Changing a minibinder against Leptospira cobalt chelatase

Target sequence: MDAKDTSSLSSIRHEIAKLVNEYASLSNSSHQVVWNSLYDHAKYVLHKDYRLLSKNEGRPAIQIVEEDGRLSELLEISRKLLNPTNLMSKEEFLNSLEEMKTGA

Starting binder sequence: SYYRDALRLTRELARRMSPEERREFIDLFKELVRRIDESPDKVAVLRDILRRARTRSIRDAIIESFIAADPDGLQVYLEVIAESQ

The two are predicted to dock like this:
Amino acid sequence: MDAKDTSSLSSIRHEIAKLVNEYASLSNSSHQVVWNSLYDHAKYVLHKDYRLLSKNEGRPAIQIVEEDGRLSELLEISRKLLNPTNLMSKEEFLNSLEEMKTGA
Amino acid sequence: SYYRDALRLTRELARRMSPEERREFIDLFKELVRRIDESPDKVAVLRDILRRARTRSIRDAIIESFIAADPDGLQVYLEVIAESQ
């Protein structure tokens, strides 16, 4: 994906937000908790504290990430961290329930 | 997460049941989980499921598990019992 295209950057921001929203819903967590977790992980991976910068500069952390040219990197982090396979899906729940019938 | 915590509770409840009660409980609860997101009327779905539970033990286990598994579970249950009175 070409993250340098203005249209492409808007698409990347949208994809990250979608992953956050879906993960928050699946995990029964607030959007803020999930965003915080993402930026805390990015602090270790990208060696930059975007939450702190956002607070100090009074502007959205995602915008600072974009200005650094790191939206593609944040998307990759988001896909690994906010992967639904890290959570119990409805299908996994139903399968686990079925196992209880046979001797669990 | 609701499903992971609900699974832990549901397993504990099922372990206390006879094999026959367990199968009935699990079958009804799986149907509830499948239907609850597909229906615009969660109260009607829960009422139908609870009416079909053969014993109080099965009914109570479904209620406890549903409240743990569904973020609206307690409110839906309260509406079911309010309509029953």

All structures and binding effects here are computed, not measured.

1. Problem: The first mutant makes the binder changes K30M and Q75D. K30 lies against target L94, L97 and E98, forming a salt bridge with E98; Q75 has no lasting contact. Quick check: predicted gain, loss or wash? Solution: A wash, so the starting design remains the running best. M30 keeps the packing without the salt bridge, binder D27 no longer sits near the like-charged E98, and D75 makes no contact. These effects may roughly cancel.

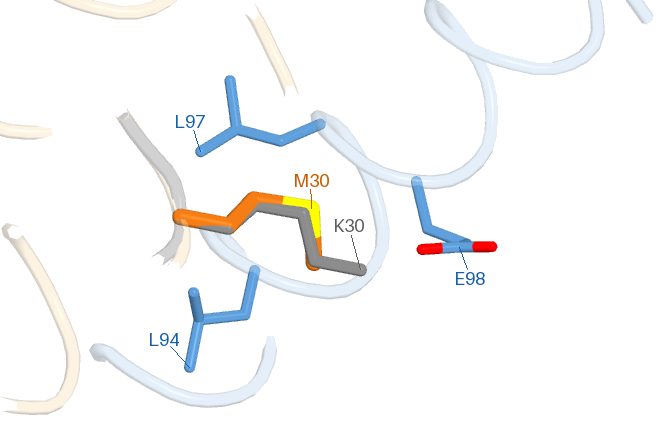
K30M beside target L94, L97 and E98, with the old side chain gray, the new one orange and the target blue. Here and below, any dashes link polar atoms that lie close in one sampled model; only those that persist from model to model count as bonds in the text.

2. Problem: Binder S1 has no regular target contact, while L7, in helix 1, nestles among target M88, F93, S96, L97 and M100. Is predicted binding gained or reduced with S1E and L7F? Solution: Reduced, and both are dropped. The mutant cannot be placed reliably on the target. A rigid ring may fit poorly where leucine sits, though S1E could also contribute.

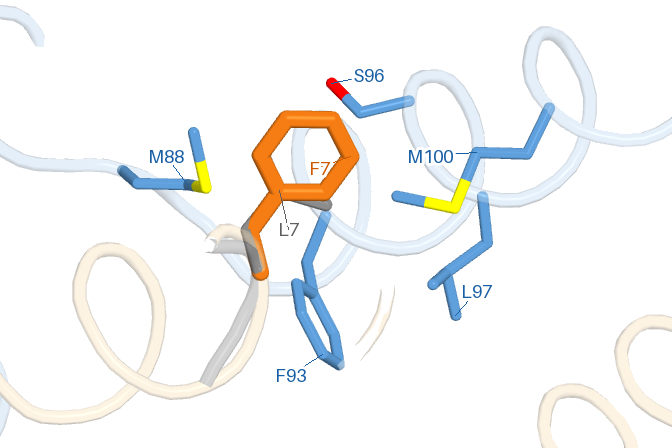
L7F with target M88, F93, S96, L97 and M100.

3. Problem: Binder Y2 makes no stable contact, and I26, in helix 2, rests on target L97, M100 and K101. Do Y2H and I26N leave the target bound more firmly, by prediction, than the running best does? Solution: No, less firmly, and neither is kept. No dependable binding arrangement emerges. Polar asparagine probably covers L97 and M100 poorly, but its effect cannot be separated from that of Y2H.

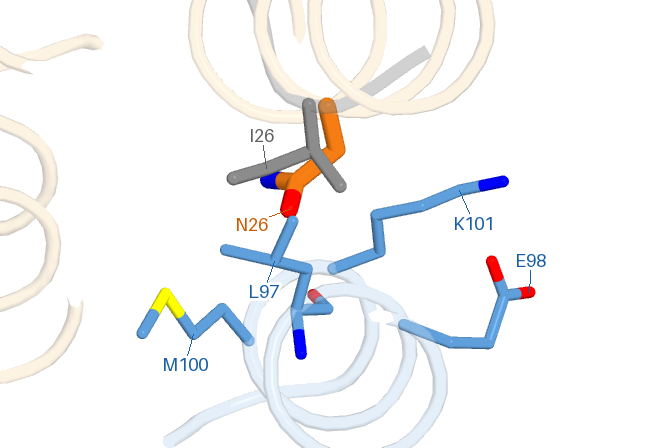
I26N with target L97, E98, M100 and K101.

4. Problem: K30M returns, now with D70R. Binder K30 touches target L94, L97 and E98, while loop residue D70 stays clear. Predicted gain, loss or wash? Solution: A gain, and this becomes the running best. M30 trades the salt bridge for packing alone, and R70 makes no contact. The binder's N-terminus shifts: Y3 leaves target M88, S89 and K90, while Y2 settles on K90 and F93 and forms a backbone-to-backbone hydrogen bond with M88. That rearrangement may help, though its cause is unclear.

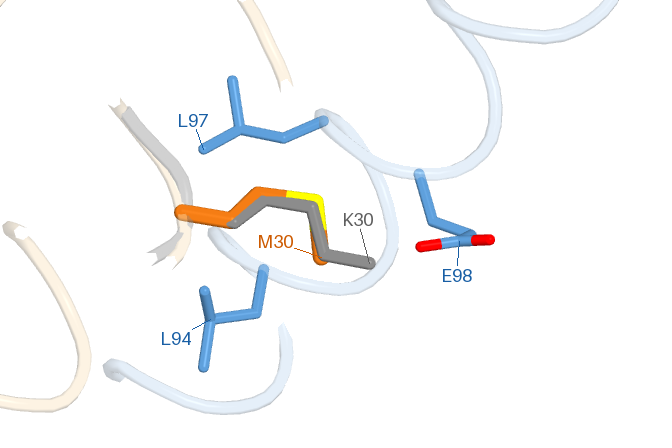
K30M with target L94, L97 and E98.

5. Problem: In the running best, binder T10 in helix 1 touches only target M100, and S57 in helix 4 is off the interface. Is predicted binding gained or reduced with T10I and S57R? Solution: Gained, by a wide margin, and both carry forward. I10 reaches target F93 and L97 as well as M100, while R57 touches nothing. Binder Y3 gives up its contacts with L87 and the L81 backbone and hydrogen-bonds to target S37. Replacing a hydroxyl with more hydrocarbon plausibly fills this greasy patch, although T10I is never tested alone.

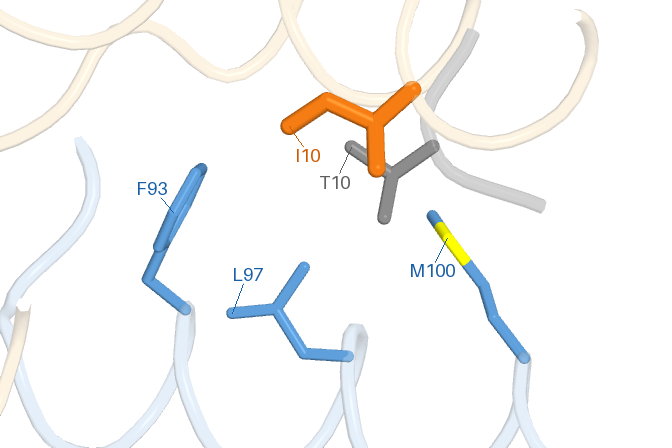
T10I with target F93, L97 and M100.

6. Problem: Binder V80 and I81, in helix 5, make no sustained contact with the target. Are V80L and I81K predicted to hold it more firmly than the running best does? Solution: No, less firmly, so both are discarded. Neither new side chain engages the target, and the contacts offer no explanation. An effect on the binder's own fold is possible.

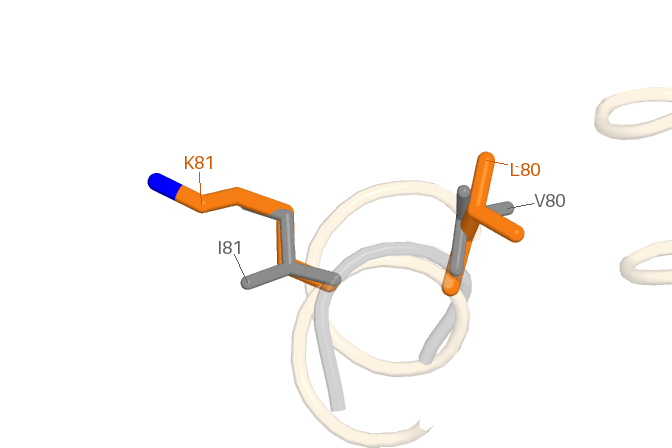
V80L and I81K, with no target residue near enough to draw.

7. Problem: Binder L7 lies against target M88, F93, S96 and M100, and R34, in helix 2, against L94. Are L7V and R34Y a predicted gain, loss or wash? Solution: A large loss, and the running best stands. V7 keeps the other contacts but no longer reaches M100. Y34 stays on L94, and its backbone hydrogen-bonds to target K90. Valine, shorter and less suited to helices, may underfill the site, though the tyrosine could share responsibility.

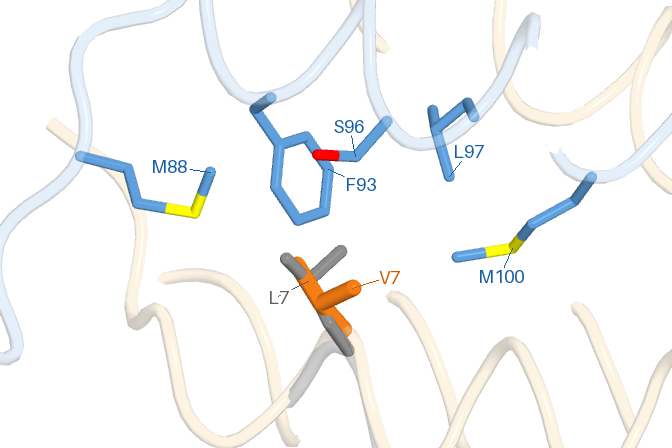
L7V with target M88, F93, S96, L97 and M100.

8. Problem: Binder L7 covers target M88, F93, S96 and M100, while F29, in helix 2, presses on F93 and L97. Is predicted binding gained or reduced with L7K and F29N? Solution: Sharply reduced, and neither survives. The prediction finds no convincing placement for the mutant. Putting a charge and an amide against a largely nonpolar surface likely costs their bonds to water and returns little.

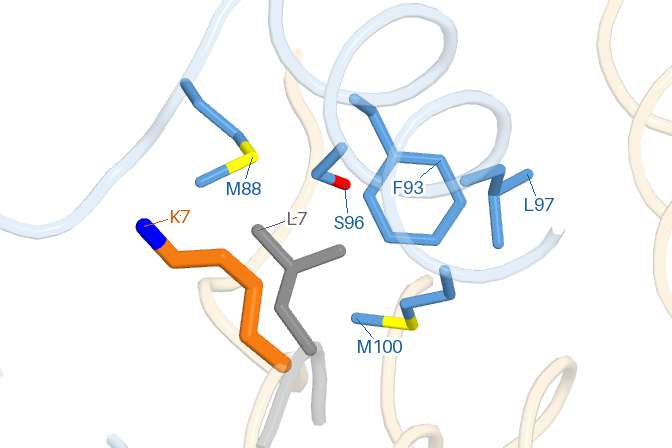
L7K with target M88, F93, S96, L97 and M100.

9. Problem: Binder R34 touches target L94, and L74, in helix 5, touches target D40. Do R34E and L74Y give a firmer predicted hold than the running best has? Solution: Yes, firmer, and this is the new running best. E34 remains on L94 and hydrogen-bonds through its backbone to target K90. Y74 remains on D40 and adds a hydrogen bond to target K43. Tyrosine's hydroxyl seems suited to this charged area, and glutamate may be more comfortable than arginine near K90, but their shares are unknown.

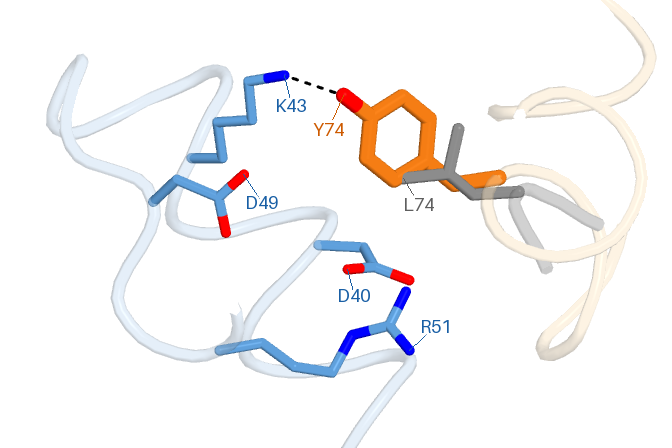
L74Y with target D40, K43, D49 and R51.

10. Problem: Binder R4, in helix 1, rests on target N86 and M88, hydrogen-bonds to the T85 backbone and uses its own backbone to bond with N86. Binder L78 only grazes target R51. Are R4L and L78Y a predicted gain, loss or wash? Solution: A large loss, so both are dropped. L4 retains the packing and the N86 bonds but loses the bond to T85. Y78 makes no lasting contact, and binder Q75 loses its hydrogen bond to R51. Either missing polar link could matter.

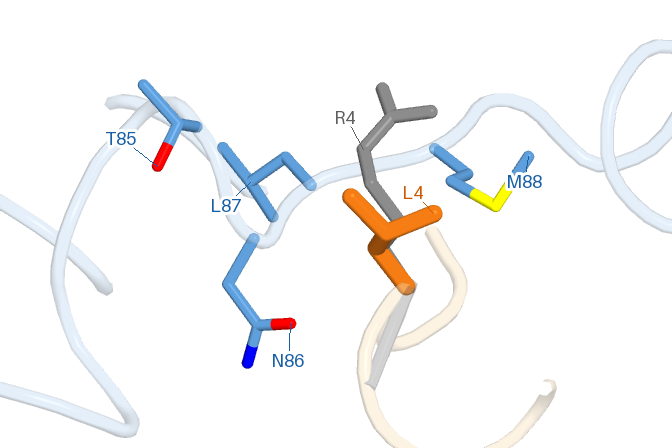
R4L with target T85, N86, L87 and M88.

11. Problem: Binder Y2 lies on target K90 and F93 and pairs backbones with M88; D5 touches target N86 and bonds to it through its backbone. Is predicted binding gained or reduced with Y2E and D5H? Solution: Greatly reduced, and neither is kept. E2 merely brushes target Y23 and L81, and H5 loses contact. Binder Y3 leaves target Y23, S37 and H41 for M88, S89 and K90, much as in the starting design. Undoing the N-terminal arrangement probably explains the loss.

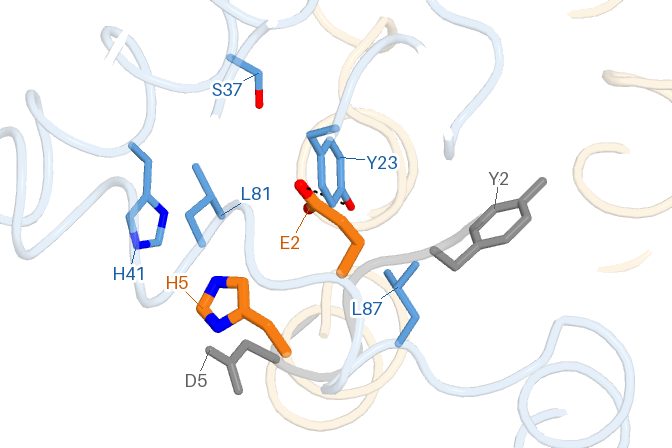
Y2E and D5H with target Y23, S37, H41, L81 and L87.

12. Problem: Binder Y2 contacts target M88, K90 and F93, and A69, in helix 4, also touches F93. Are Y2I and A69F predicted to grip more firmly than the running best? Solution: No, less firmly, and the running best stays. I2 preserves tyrosine's contacts and adds packing on M88, F69 still meets F93, and binder R4 gains a salt bridge to target E92. These contacts do not explain the decline, though phenylalanine may crowd a space sized for alanine.

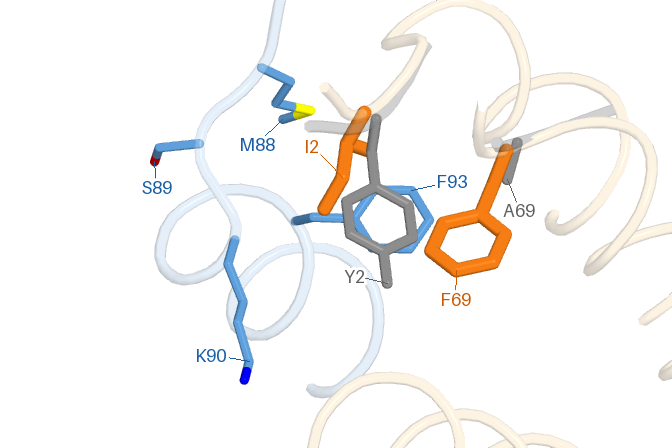
Y2I and A69F with target M88, S89, K90 and F93.

13. Problem: Binder Y2 packs against target K90 and F93, and the backbones of Y2 and D5 bond to target M88 and N86, respectively. Are Y2K and D5P a predicted gain, loss or wash? Solution: A large loss, and both are rejected. The mutant has no trustworthy bound position. Proline lacks a backbone NH and may disrupt the bond to N86, while lysine would bring a like charge toward K90.

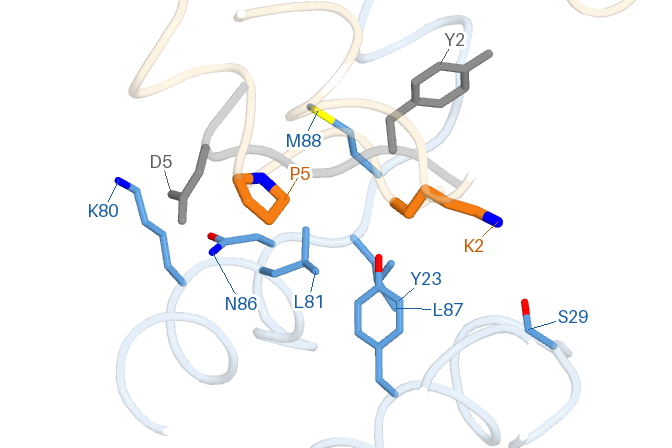
Y2K and D5P with target Y23, L81, N86, L87 and M88.

14. Problem: Binder Y3 sits among target Y23, H41, L81 and N86 and hydrogen-bonds to S37; binder Y74 touches target D40 and bonds to K43. Is predicted binding gained or reduced with Y3S and Y74A? Solution: Heavily reduced, so both tyrosines stay. S3 offers only a hydrogen bond to N86, and A74 only touches H41. Binder R4 and Q75 lose their bonds to target T85 and R51. Binder V33 gains contact with target K90, and I67 with Y44, apparently too little to replace two large rings.

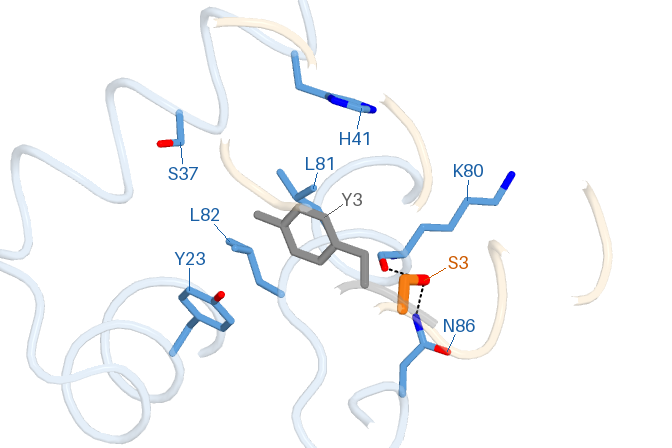
Y3S with target Y23, S37, H41, L81 and N86.

15. Problem: Binder R4 contacts target T85, N86 and M88, while Y74 meets target D40 and K43. Do R4I and Y74W give a firmer predicted hold than the running best has? Solution: No, a far weaker one, and neither carries forward. I4 loses its hydrogen bonds and just skims target N86 and L87, and binder Y3 slips off N86. W74 keeps D40 but loses the K43 bond. Nonpolar bulk appears a poor substitute for these polar links.

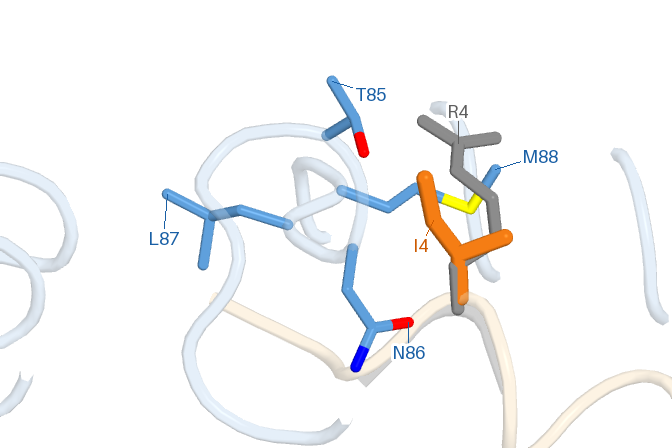
R4I with target T85, N86, L87 and M88.

16. Problem: Binder F29 rests on target F93 and L97; E34 touches target L94 and bonds through its backbone to K90. Are F29Q and E34R a predicted gain, loss or wash? Solution: A loss, leaving the running best in place. Q29 leaves F93 and scarcely reaches L97. R34 keeps both of glutamate's contacts, so the K90 bond does not require glutamate. Lost aromatic packing is the likelier cause, although the charge reversal may contribute.

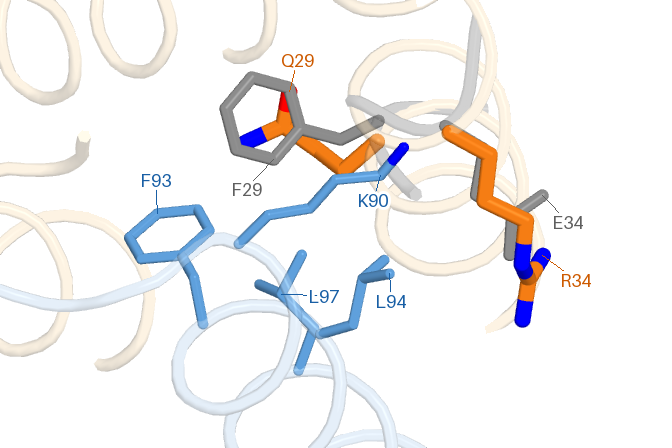
E34R and F29Q with target K90, F93, L94 and L97.

The best design overall is mutant 9, which carries T10I, K30M, R34E, S57R, D70R and L74Y and is predicted to bind far better than the starting design.

Final binder sequence: SYYRDALRLIRELARRMSPEERREFIDLFMELVERIDESPDKVAVLRDILRRARTRRIRDAIIESFIAARPDGYQVYLEVIAESQ

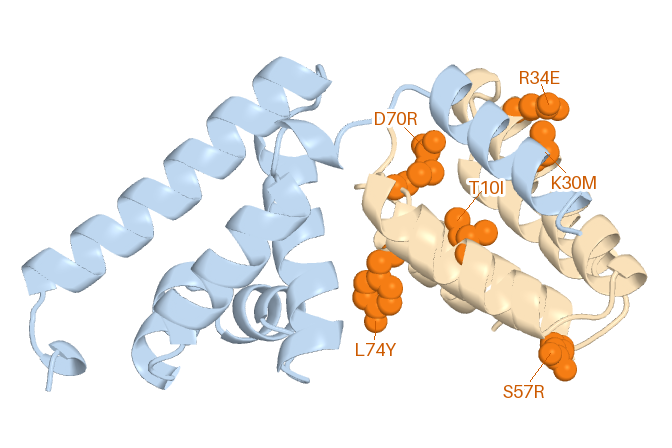
The final complex, with the target pale blue, the binder pale orange and side chains that differ from the start as orange spheres.

The predictions favor hydrophobic cover for target M88, F93, L94, L97 and M100, supplied by binder L7, I10, I26, F29, M30 and V33, with a small A69 alongside. At the N-terminus, they favor Y2 against target K90 and F93, Y3 reaching toward S37 and H41, and R4 and D5 hydrogen-bonding along T85 and N86. Around the edges, the favored design pairs binder D27 with target K101, E34 with K90, Y74 with D40 and K43, and Q75 with R51.

Because every mutant carries two changes, preferences at single positions remain inferences. The predictions argue against polar or charged residues at binder positions 7, 26 and 29, a smaller or bulkier replacement for L7, aliphatic substitutes for R4, disturbing Y2 and D5, and giving up the tyrosines at positions 3 and 74.